Target, a dihydroneopterin aldolase/epimerase domain-containing protein from a Cytophagales bacterium: MEKFTVSLNGIELYGYHGLYPGEKELGSKYKIELSFDFVPTKKSELNLEDTIDYKKAYDIVVSVFEVPTLLLENICISTATKLKKAFPNAISIHVSVSKLSPPLGGICEAAKVQYTLK

Starting design, a minibinder of 72 residues: MISFEGLPREEAQRGYIYVMNLYLANGEDEELREYGNFAVEQFDDEKDRAYMRRVRDQLLEFAEDRKEAEAQ

A model of the two together, with the target as the first chain:
Amino acid sequence: MEKFTVSLNGIELYGYHGLYPGEKELGSKYKIELSFDFVPTKKSELNLEDTIDYKKAYDIVVSVFEVPTLLLENICISTATKLKKAFPNAISIHVSVSKLSPPLGGICEAAKVQYTLK
Amino acid sequence: MISFEGLPREEAQRGYIYVMNLYLANGEDEELREYGNFAVEQFDDEKDRAYMRRVRDQLLEFAEDRKEAEAQ
Repeated sequence: MEKFTVSLNGIELYGYHGLYPGEKELGSKYKIELSFDFVPTKKSELNLEDTIDYKKAYDIVVSVFEVPTLLLENICISTATKLKKAFPNAISIHVSVSKLSPPLGGICEAAKVQYTLK
Repeated sequence: MISFEGLPREEAQRGYIYVMNLYLANGEDEELREYGNFAVEQFDDEKDRAYMRRVRDQLLEFAEDRKEAEAQ
């Protein structure tokens, strides 16, 4: 079966997620990746929507990222749910959120949560 | 309801947001709404109240989106 995967890779945003009382929060850098799978039924329809969709998808991610959130899982689920509403022709949507250089007391590139909505 | 009255403004905001997040994490959506409304009322300045409303509304949207995702 043929399918197209459209991706937005390496979206970088600053956020204040995962905060607990008593911790000083300076914000963290996050890397977000989005992937959409489409089954081509008519190639011209799929191409037109791909060019229009990137800005809308980016704006959705930015809006979900605005509010401090304890669990990155909620960011992933909400982003995927909103993206599915915006792009109902996608047969699956994958959202990856990575907190870069997490404060674990040692060297770690990222703490990552991934979610797939079908 | 847990109050952060008497703390500096930013510390109080973080406290209210944290408790709202705990209700969200526990799936206690009605309590999230009620506590969020309480948190808004703890600030006199309209800019602070508007910020707390935006936080409340976004966290309630997370709860709604999670329920929608589970129904699929």

The site centres on a target loop running from Val67 to Leu71 and the helix that follows it, which presents Asn74, Ser78, Thr81, Lys82 and Lys85. A second target loop, around Leu19, lies alongside. The binder meets this surface with its first and third helices.

None of these binders has been made or assayed, so every structure and binding effect described here is a prediction. Each round makes an edit to the best design so far, called the incumbent.

## Round 1: Glu61→Phe

Glu61, on the binder's third helix, forms a salt bridge with target Lys82. What happens when phenylalanine takes its place?

Prediction: The edit is strongly disfavored by the calculation, and the starting design remains the incumbent. The variant cannot be placed reliably on the target, so its contacts are unknown. A likely cause is that an uncharged ring cannot pair with the lysine's positive charge.

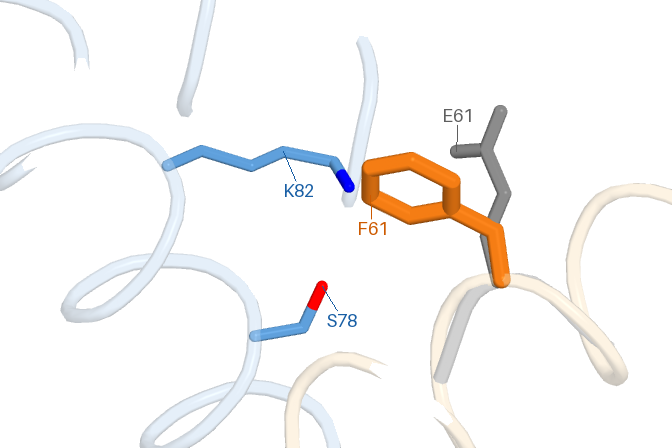
Glu61→Phe laid onto the incumbent's pose, with the old side chain in gray, the new one in orange, and target Ser78 and Lys82 in blue. Here and below, any dashes link polar atoms that lie close in one sampled model; the description keeps to bonds found in a majority of the models.

## Round 2: Glu68→Arg

Farther along that helix, binder Glu68 rests against target Thr81 and pairs with Lys85. How does arginine fare here?

Prediction: Predicted binding is reduced, and the edit is dropped. No dependable bound arrangement emerges. Reversing the charge probably turns an attraction to target Lys85 into a repulsion.

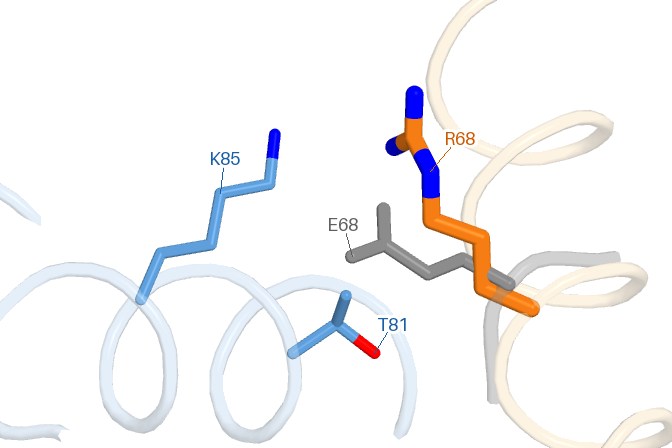
Glu68→Arg beside target Thr81 and Lys85.

## Round 3: Asn21→Ser

Asn21, on the binder's first helix, hydrogen-bonds to the backbone of target Pro68 and Leu70 and lies against Thr69 and Leu70. What does a change to serine do?

Prediction: Predicted affinity is much lower, so asparagine stays. The model gives no trustworthy pose. Serine is also polar, but its short hydroxyl side chain presumably cannot reproduce the bonds of an amide, which has separate donor and acceptor groups.

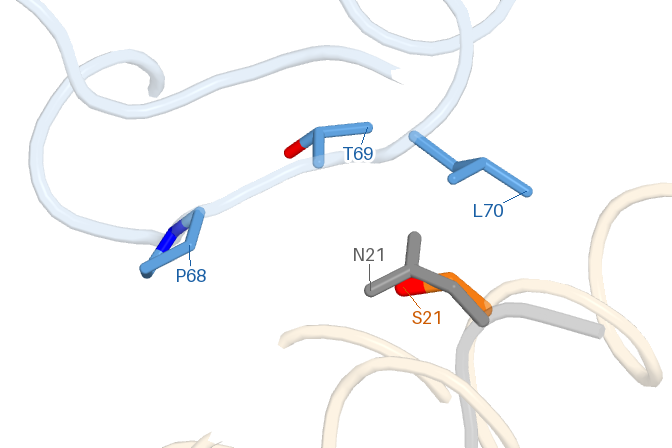
Asn21→Ser with target Pro68, Thr69 and Leu70.

## Round 4: Asp65→Gly

On the third helix, binder Asp65 hydrogen-bonds to target Ser78, touches Ser78 and Thr81, and forms a salt bridge with Lys82. What follows if it becomes glycine?

Prediction: Predicted affinity decreases sharply, and the incumbent stands. The variant's position on the target is uncertain. Glycine has no side chain to make these interactions, and its flexibility may also weaken the helix.

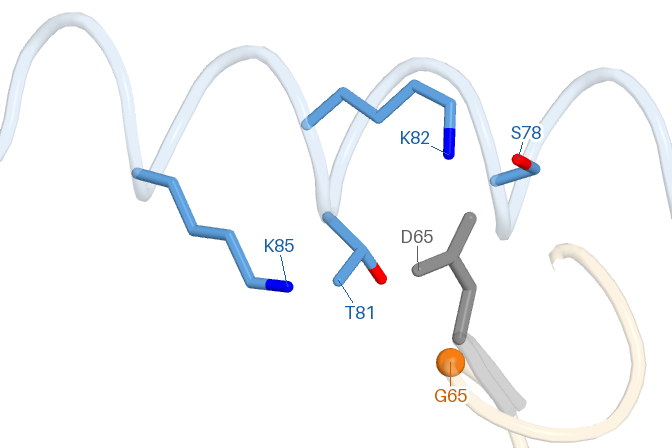
Asp65→Gly laid onto the incumbent's pose, with target Ser78, Thr81, Lys82 and Lys85.

## Round 5: Ala25→Glu

Ala25, on the binder's first helix, only grazes target Leu71. What is the effect of glutamate?

Prediction: The modelled interface improves, and this variant becomes the incumbent. Glu25 lies against target Leu71 and hydrogen-bonds to Asn74, while binder Asn21 gains a hydrogen bond to target Thr69. The longer side chain seems to suit this mixed patch, offering carbon atoms to the leucine and a carboxylate to the asparagine.

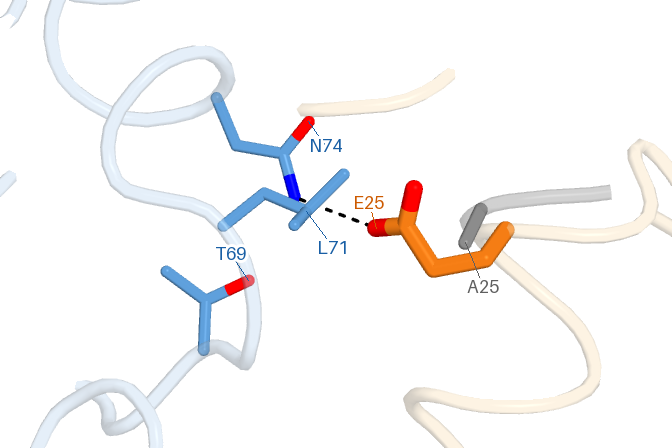
Ala25→Glu with target Thr69, Leu71 and Asn74.

## Round 6: Val55→Phe

Binder Val55, on the third helix, sits against target Val67. How does the larger phenylalanine compare?

Prediction: The modelled interface deteriorates greatly, and valine is retained. Phe55 reaches both Val67 and Pro68 of the target, but binder Phe62 loses contact with target Asn74, and binder Arg66 with target Ile77. The extra bulk may shift the helix, gaining a local contact at the expense of the fit farther along.

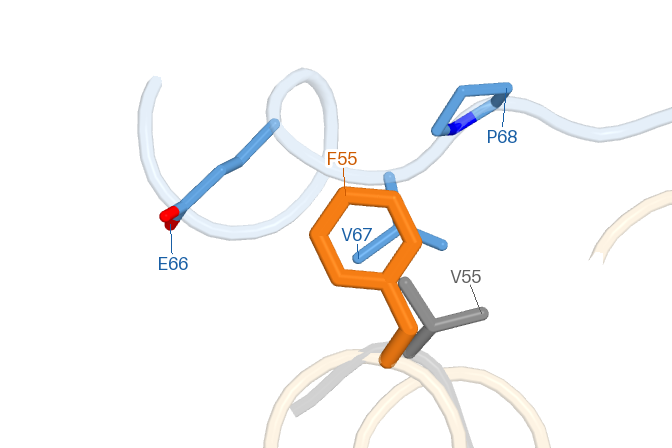
Val55→Phe near target Glu66, Val67 and Pro68.

## Round 7: Tyr18→Phe

On the first helix, binder Tyr18 contacts target Tyr20, Pro21 and Leu70. What changes with phenylalanine, which lacks the hydroxyl?

Prediction: Predicted binding is essentially unchanged, and the incumbent keeps its tyrosine. Phe18 touches the same target residues, which suggests that the ring makes these contacts and the hydroxyl adds little.

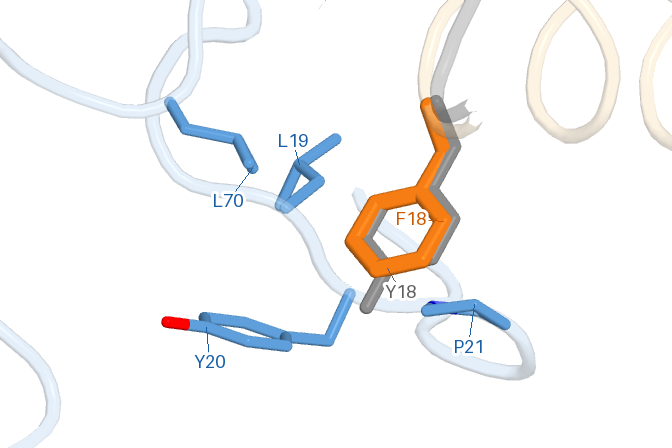
Tyr18→Phe with target Leu19, Tyr20, Pro21 and Leu70.

## Round 8: Arg14→Trp

Arg14, on the binder's first helix, has no lasting contact with the target. What does tryptophan do in its place?

Prediction: Predicted affinity increases, and the edit joins Glu25 in the incumbent. Trp14 lies against target Tyr16, Leu19, Glu23, Lys24 and Pro68. Binder Tyr18 and Asn21 now touch target Leu19, although Tyr18 leaves target Pro21 and binder Arg66 leaves target Ile77. The broad ring probably helps by covering nonpolar surface across both target loops.

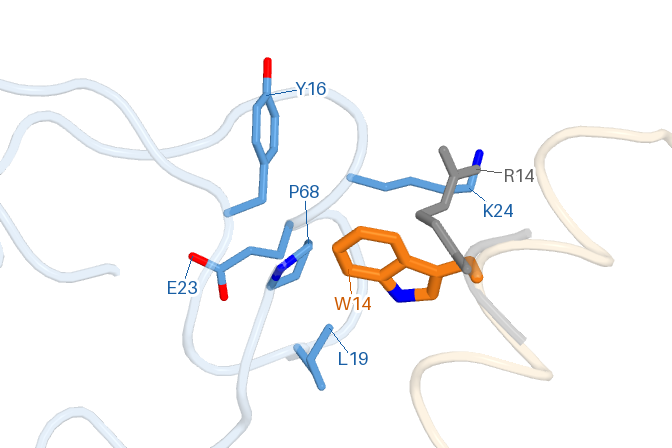
Arg14→Trp with target Tyr16, Leu19, Glu23, Lys24 and Pro68.

## Round 9: Tyr51→Trp

Binder Tyr51, on the third helix, just brushes target Pro68. How does the design respond to tryptophan?

Prediction: The edit is favored by the calculation and is carried forward. Trp51 rests on target Glu66, Val67 and Pro68, and binder Arg54 gains a salt bridge with that glutamate. Binder Trp14 loses its contact with target Glu23. The larger ring appears to reach surface that tyrosine mostly misses, and the new charge pair may contribute too.

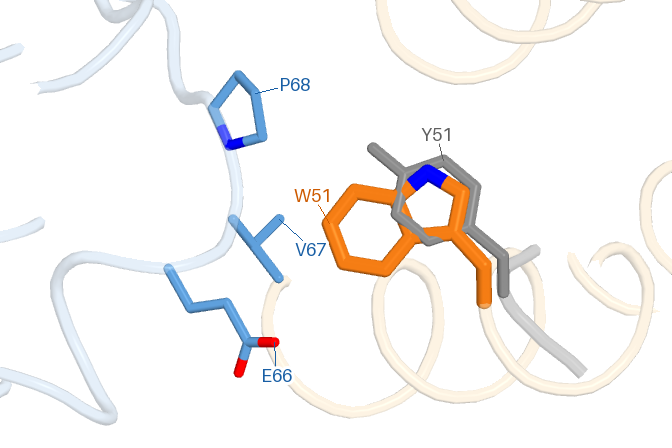
Tyr51→Trp beside target Glu66, Val67 and Pro68.

## Round 10: Phe38→Tyr

Phe38 lies on the binder's second helix and makes no consistent target contact. Does adding a hydroxyl make a difference?

Prediction: Predicted affinity stays about level, and the edit is not adopted. Tyr38 does not engage the target either, which probably explains the neutral result.

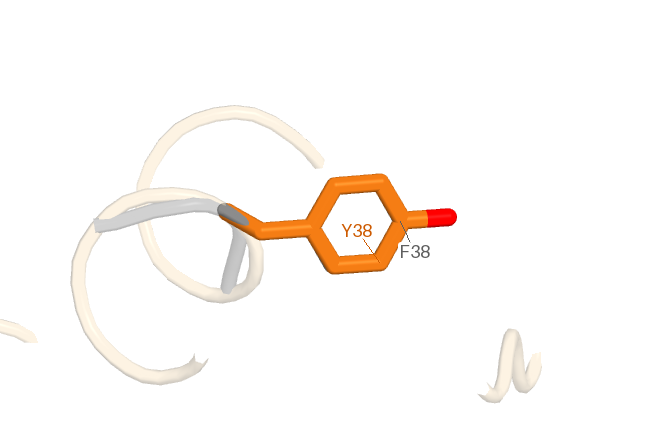
Phe38→Tyr, with no target residue near enough to be drawn.

## Round 11: Arg54→Asn

On the third helix, binder Arg54 lies against target Glu66 and forms a salt bridge with it. What happens with asparagine?

Prediction: Predicted affinity is lower, so arginine stays. Asn54 only skims target Glu66 and Val67, and binder Trp51 loses its packing against target Glu66, Val67 and Pro68. The long, positive side chain may therefore both pair with the glutamate and help keep the tryptophan seated.

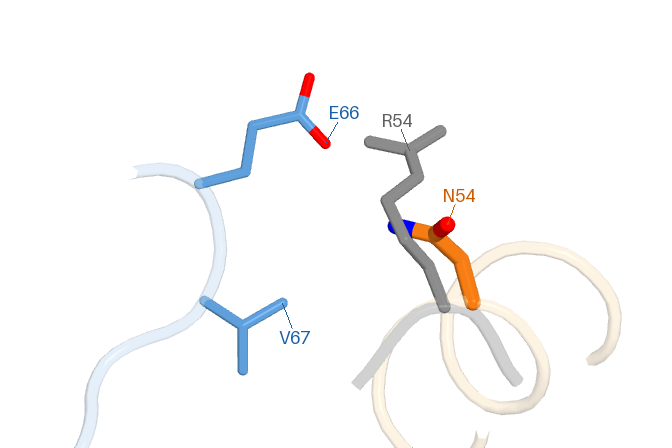
Arg54→Asn near target Glu66 and Val67.

## Round 12: Ala71→Gln

Binder Ala71, near the end of the third helix, has no persistent contact with the target. What comes of substituting glutamine?

Prediction: The calculation shows no clear preference, and the incumbent is retained. Gln71 finds no steady partner, so this position likely lies outside the interface.

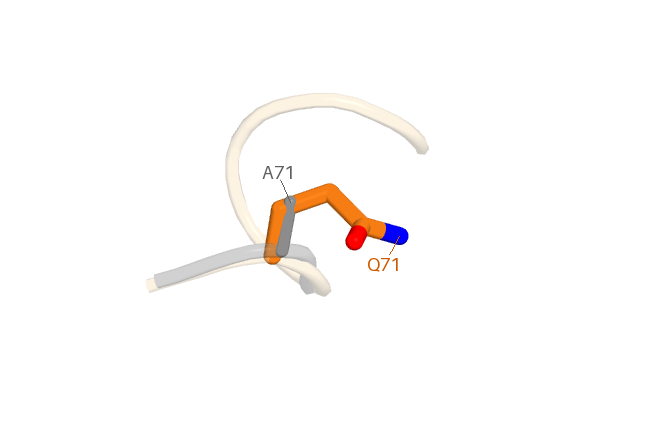
Ala71→Gln, with no target residue within drawing distance.

## Round 13: Glu10→Asp

Glu10, on the binder's first helix, makes only glancing contact with target Lys24. How does the shorter aspartate perform?

Prediction: Predicted binding is about the same, and glutamate remains. Asp10 is similarly marginal to target Lys24, and keeping the charge at a peripheral position plausibly changes little. Binder Trp14 regains target Glu23 and binder Arg66 regains target Ile77, but these contacts bring no evident benefit.

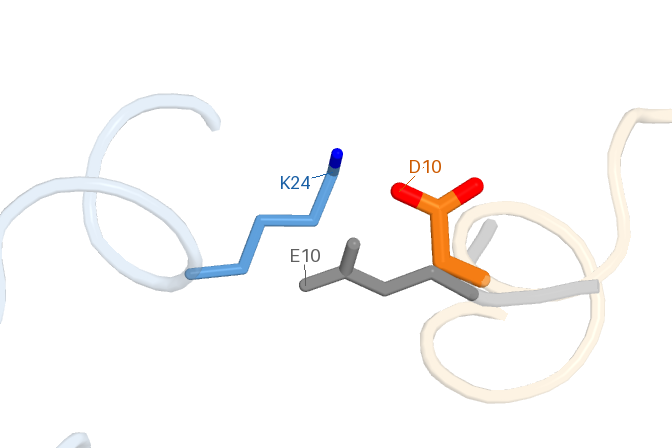
Glu10→Asp near target Lys24.

## Round 14: Phe62→Leu

From the third helix, binder Phe62 nestles against target Val64, Thr69, Asn74 and Ser78. What is the result with leucine?

Prediction: The edit is disfavored by the calculation and set aside. Of those target residues, Leu62 touches only Asn74. Binder Gln58 gains hydrogen bonds to the backbone of target Ser63 and Val64, and binder Asp65 packs against target Lys82. However, binder Tyr18 loses target Leu70, binder Trp51 loses target Glu66, and binder Asn21 loses its hydrogen bond to target Thr69. Leucine seems too small to fill the ring's space, letting the interface resettle less favorably.

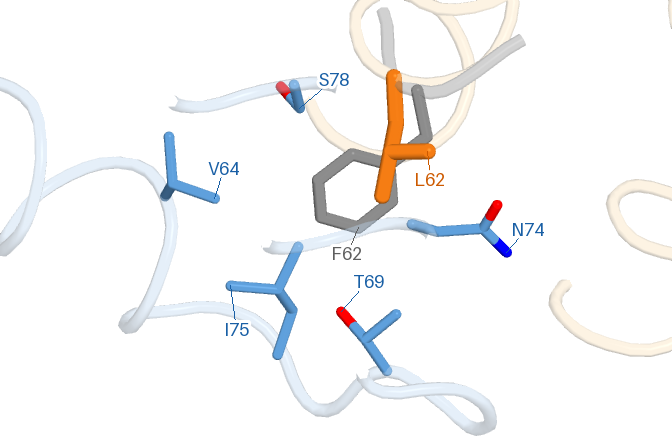
Phe62→Leu with target Val64, Thr69, Asn74, Ile75 and Ser78.

## Round 15: Asp65→Asn

Binder Asp65 still engages target Ser78 and Thr81 and pairs with Lys82. What does asparagine, similar in shape but neutral, do here?

Prediction: Predicted binding is greatly reduced, and aspartate is kept. Asn65 preserves the hydrogen bond to target Ser78 and the packing against Ser78 and Thr81, but the salt bridge is gone. Binder Glu61 now packs against target Lys82, and binder Glu68 loses target Thr81. Together with the glycine result, this points to the negative charge as the important feature.

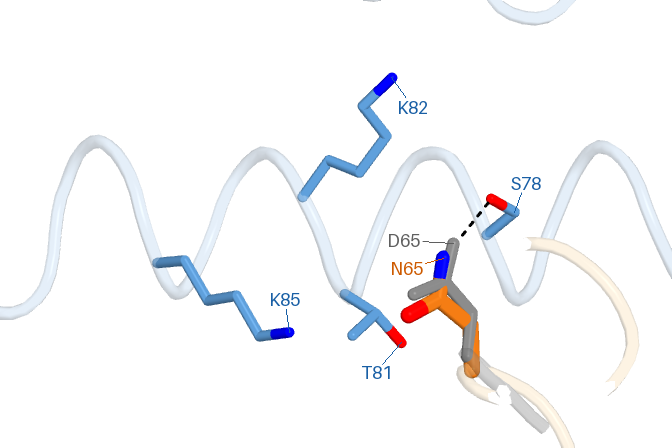
Asp65→Asn with target Ser78, Thr81, Lys82 and Lys85.

## Round 16: Asn21→Tyr

Binder Asn21 now touches target Leu19, Thr69 and Leu70, and hydrogen-bonds to Thr69 and to the backbone of Pro68 and Leu70. How does tyrosine fare?

Prediction: Predicted affinity decreases steeply, leaving the incumbent in place. No reliable binding mode is found. Tyrosine is probably too bulky and, like serine, lacks the amide that matches the loop's backbone.

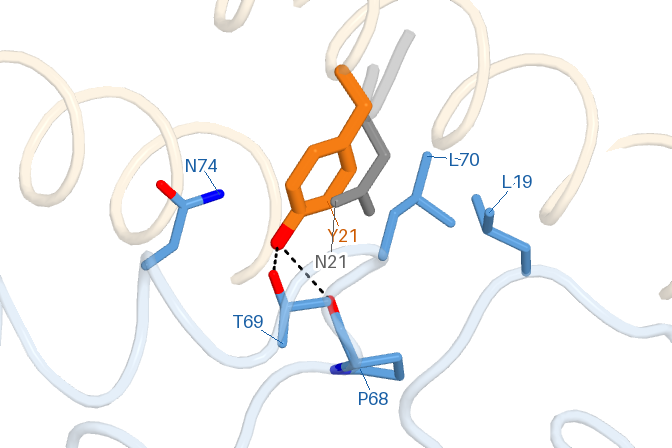
Asn21→Tyr with target Leu19, Pro68, Thr69, Leu70 and Asn74.

## What does this target want from a binder?

The best design overall carries Arg14→Trp/Ala25→Glu/Tyr51→Trp. Its predicted binding is much improved over the start, and its interface is modelled with confidence.

Final design: MISFEGLPREEAQWGYIYVMNLYLENGEDEELREYGNFAVEQFDDEKDRAWMRRVRDQLLEFAEDRKEAEAQ

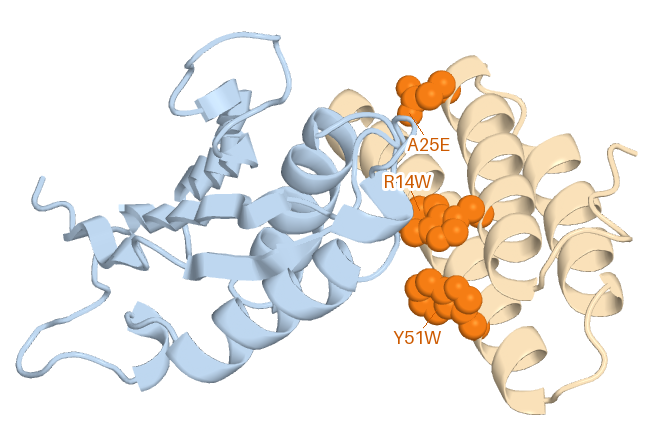
The final complex, with the target in pale blue, the binder in pale orange, and the side chains changed by Arg14→Trp/Ala25→Glu/Tyr51→Trp as orange spheres.

On the binder's first helix, the predictions favor asparagine at 21, bonded to the backbone of target Pro68 and Leu70. They also favor tryptophan at 14 to span the two target loops, and glutamate at 25 to reach target Leu71 and Asn74. Either tyrosine or phenylalanine serves at 18.

On the third helix, they favor tryptophan at 51 over target Glu66, Val67 and Pro68, with arginine at 54 pairing with that glutamate. Binder position 55 does better with compact valine, and 62 with a full phenylalanine ring. Acidic side chains at binder positions 61, 65 and 68 complement target Lys82 and Lys85.

The predictions argue against neutralizing or reversing these paired charges, replacing the amide at 21, adding bulk at 55 or shrinking the ring at 62. The edits tried at binder positions 10, 38 and 71 make little difference. The computed gains all come where a side chain that scarcely meets the target gives way to one that reaches it, with the central hydrogen bonds and salt bridges left intact.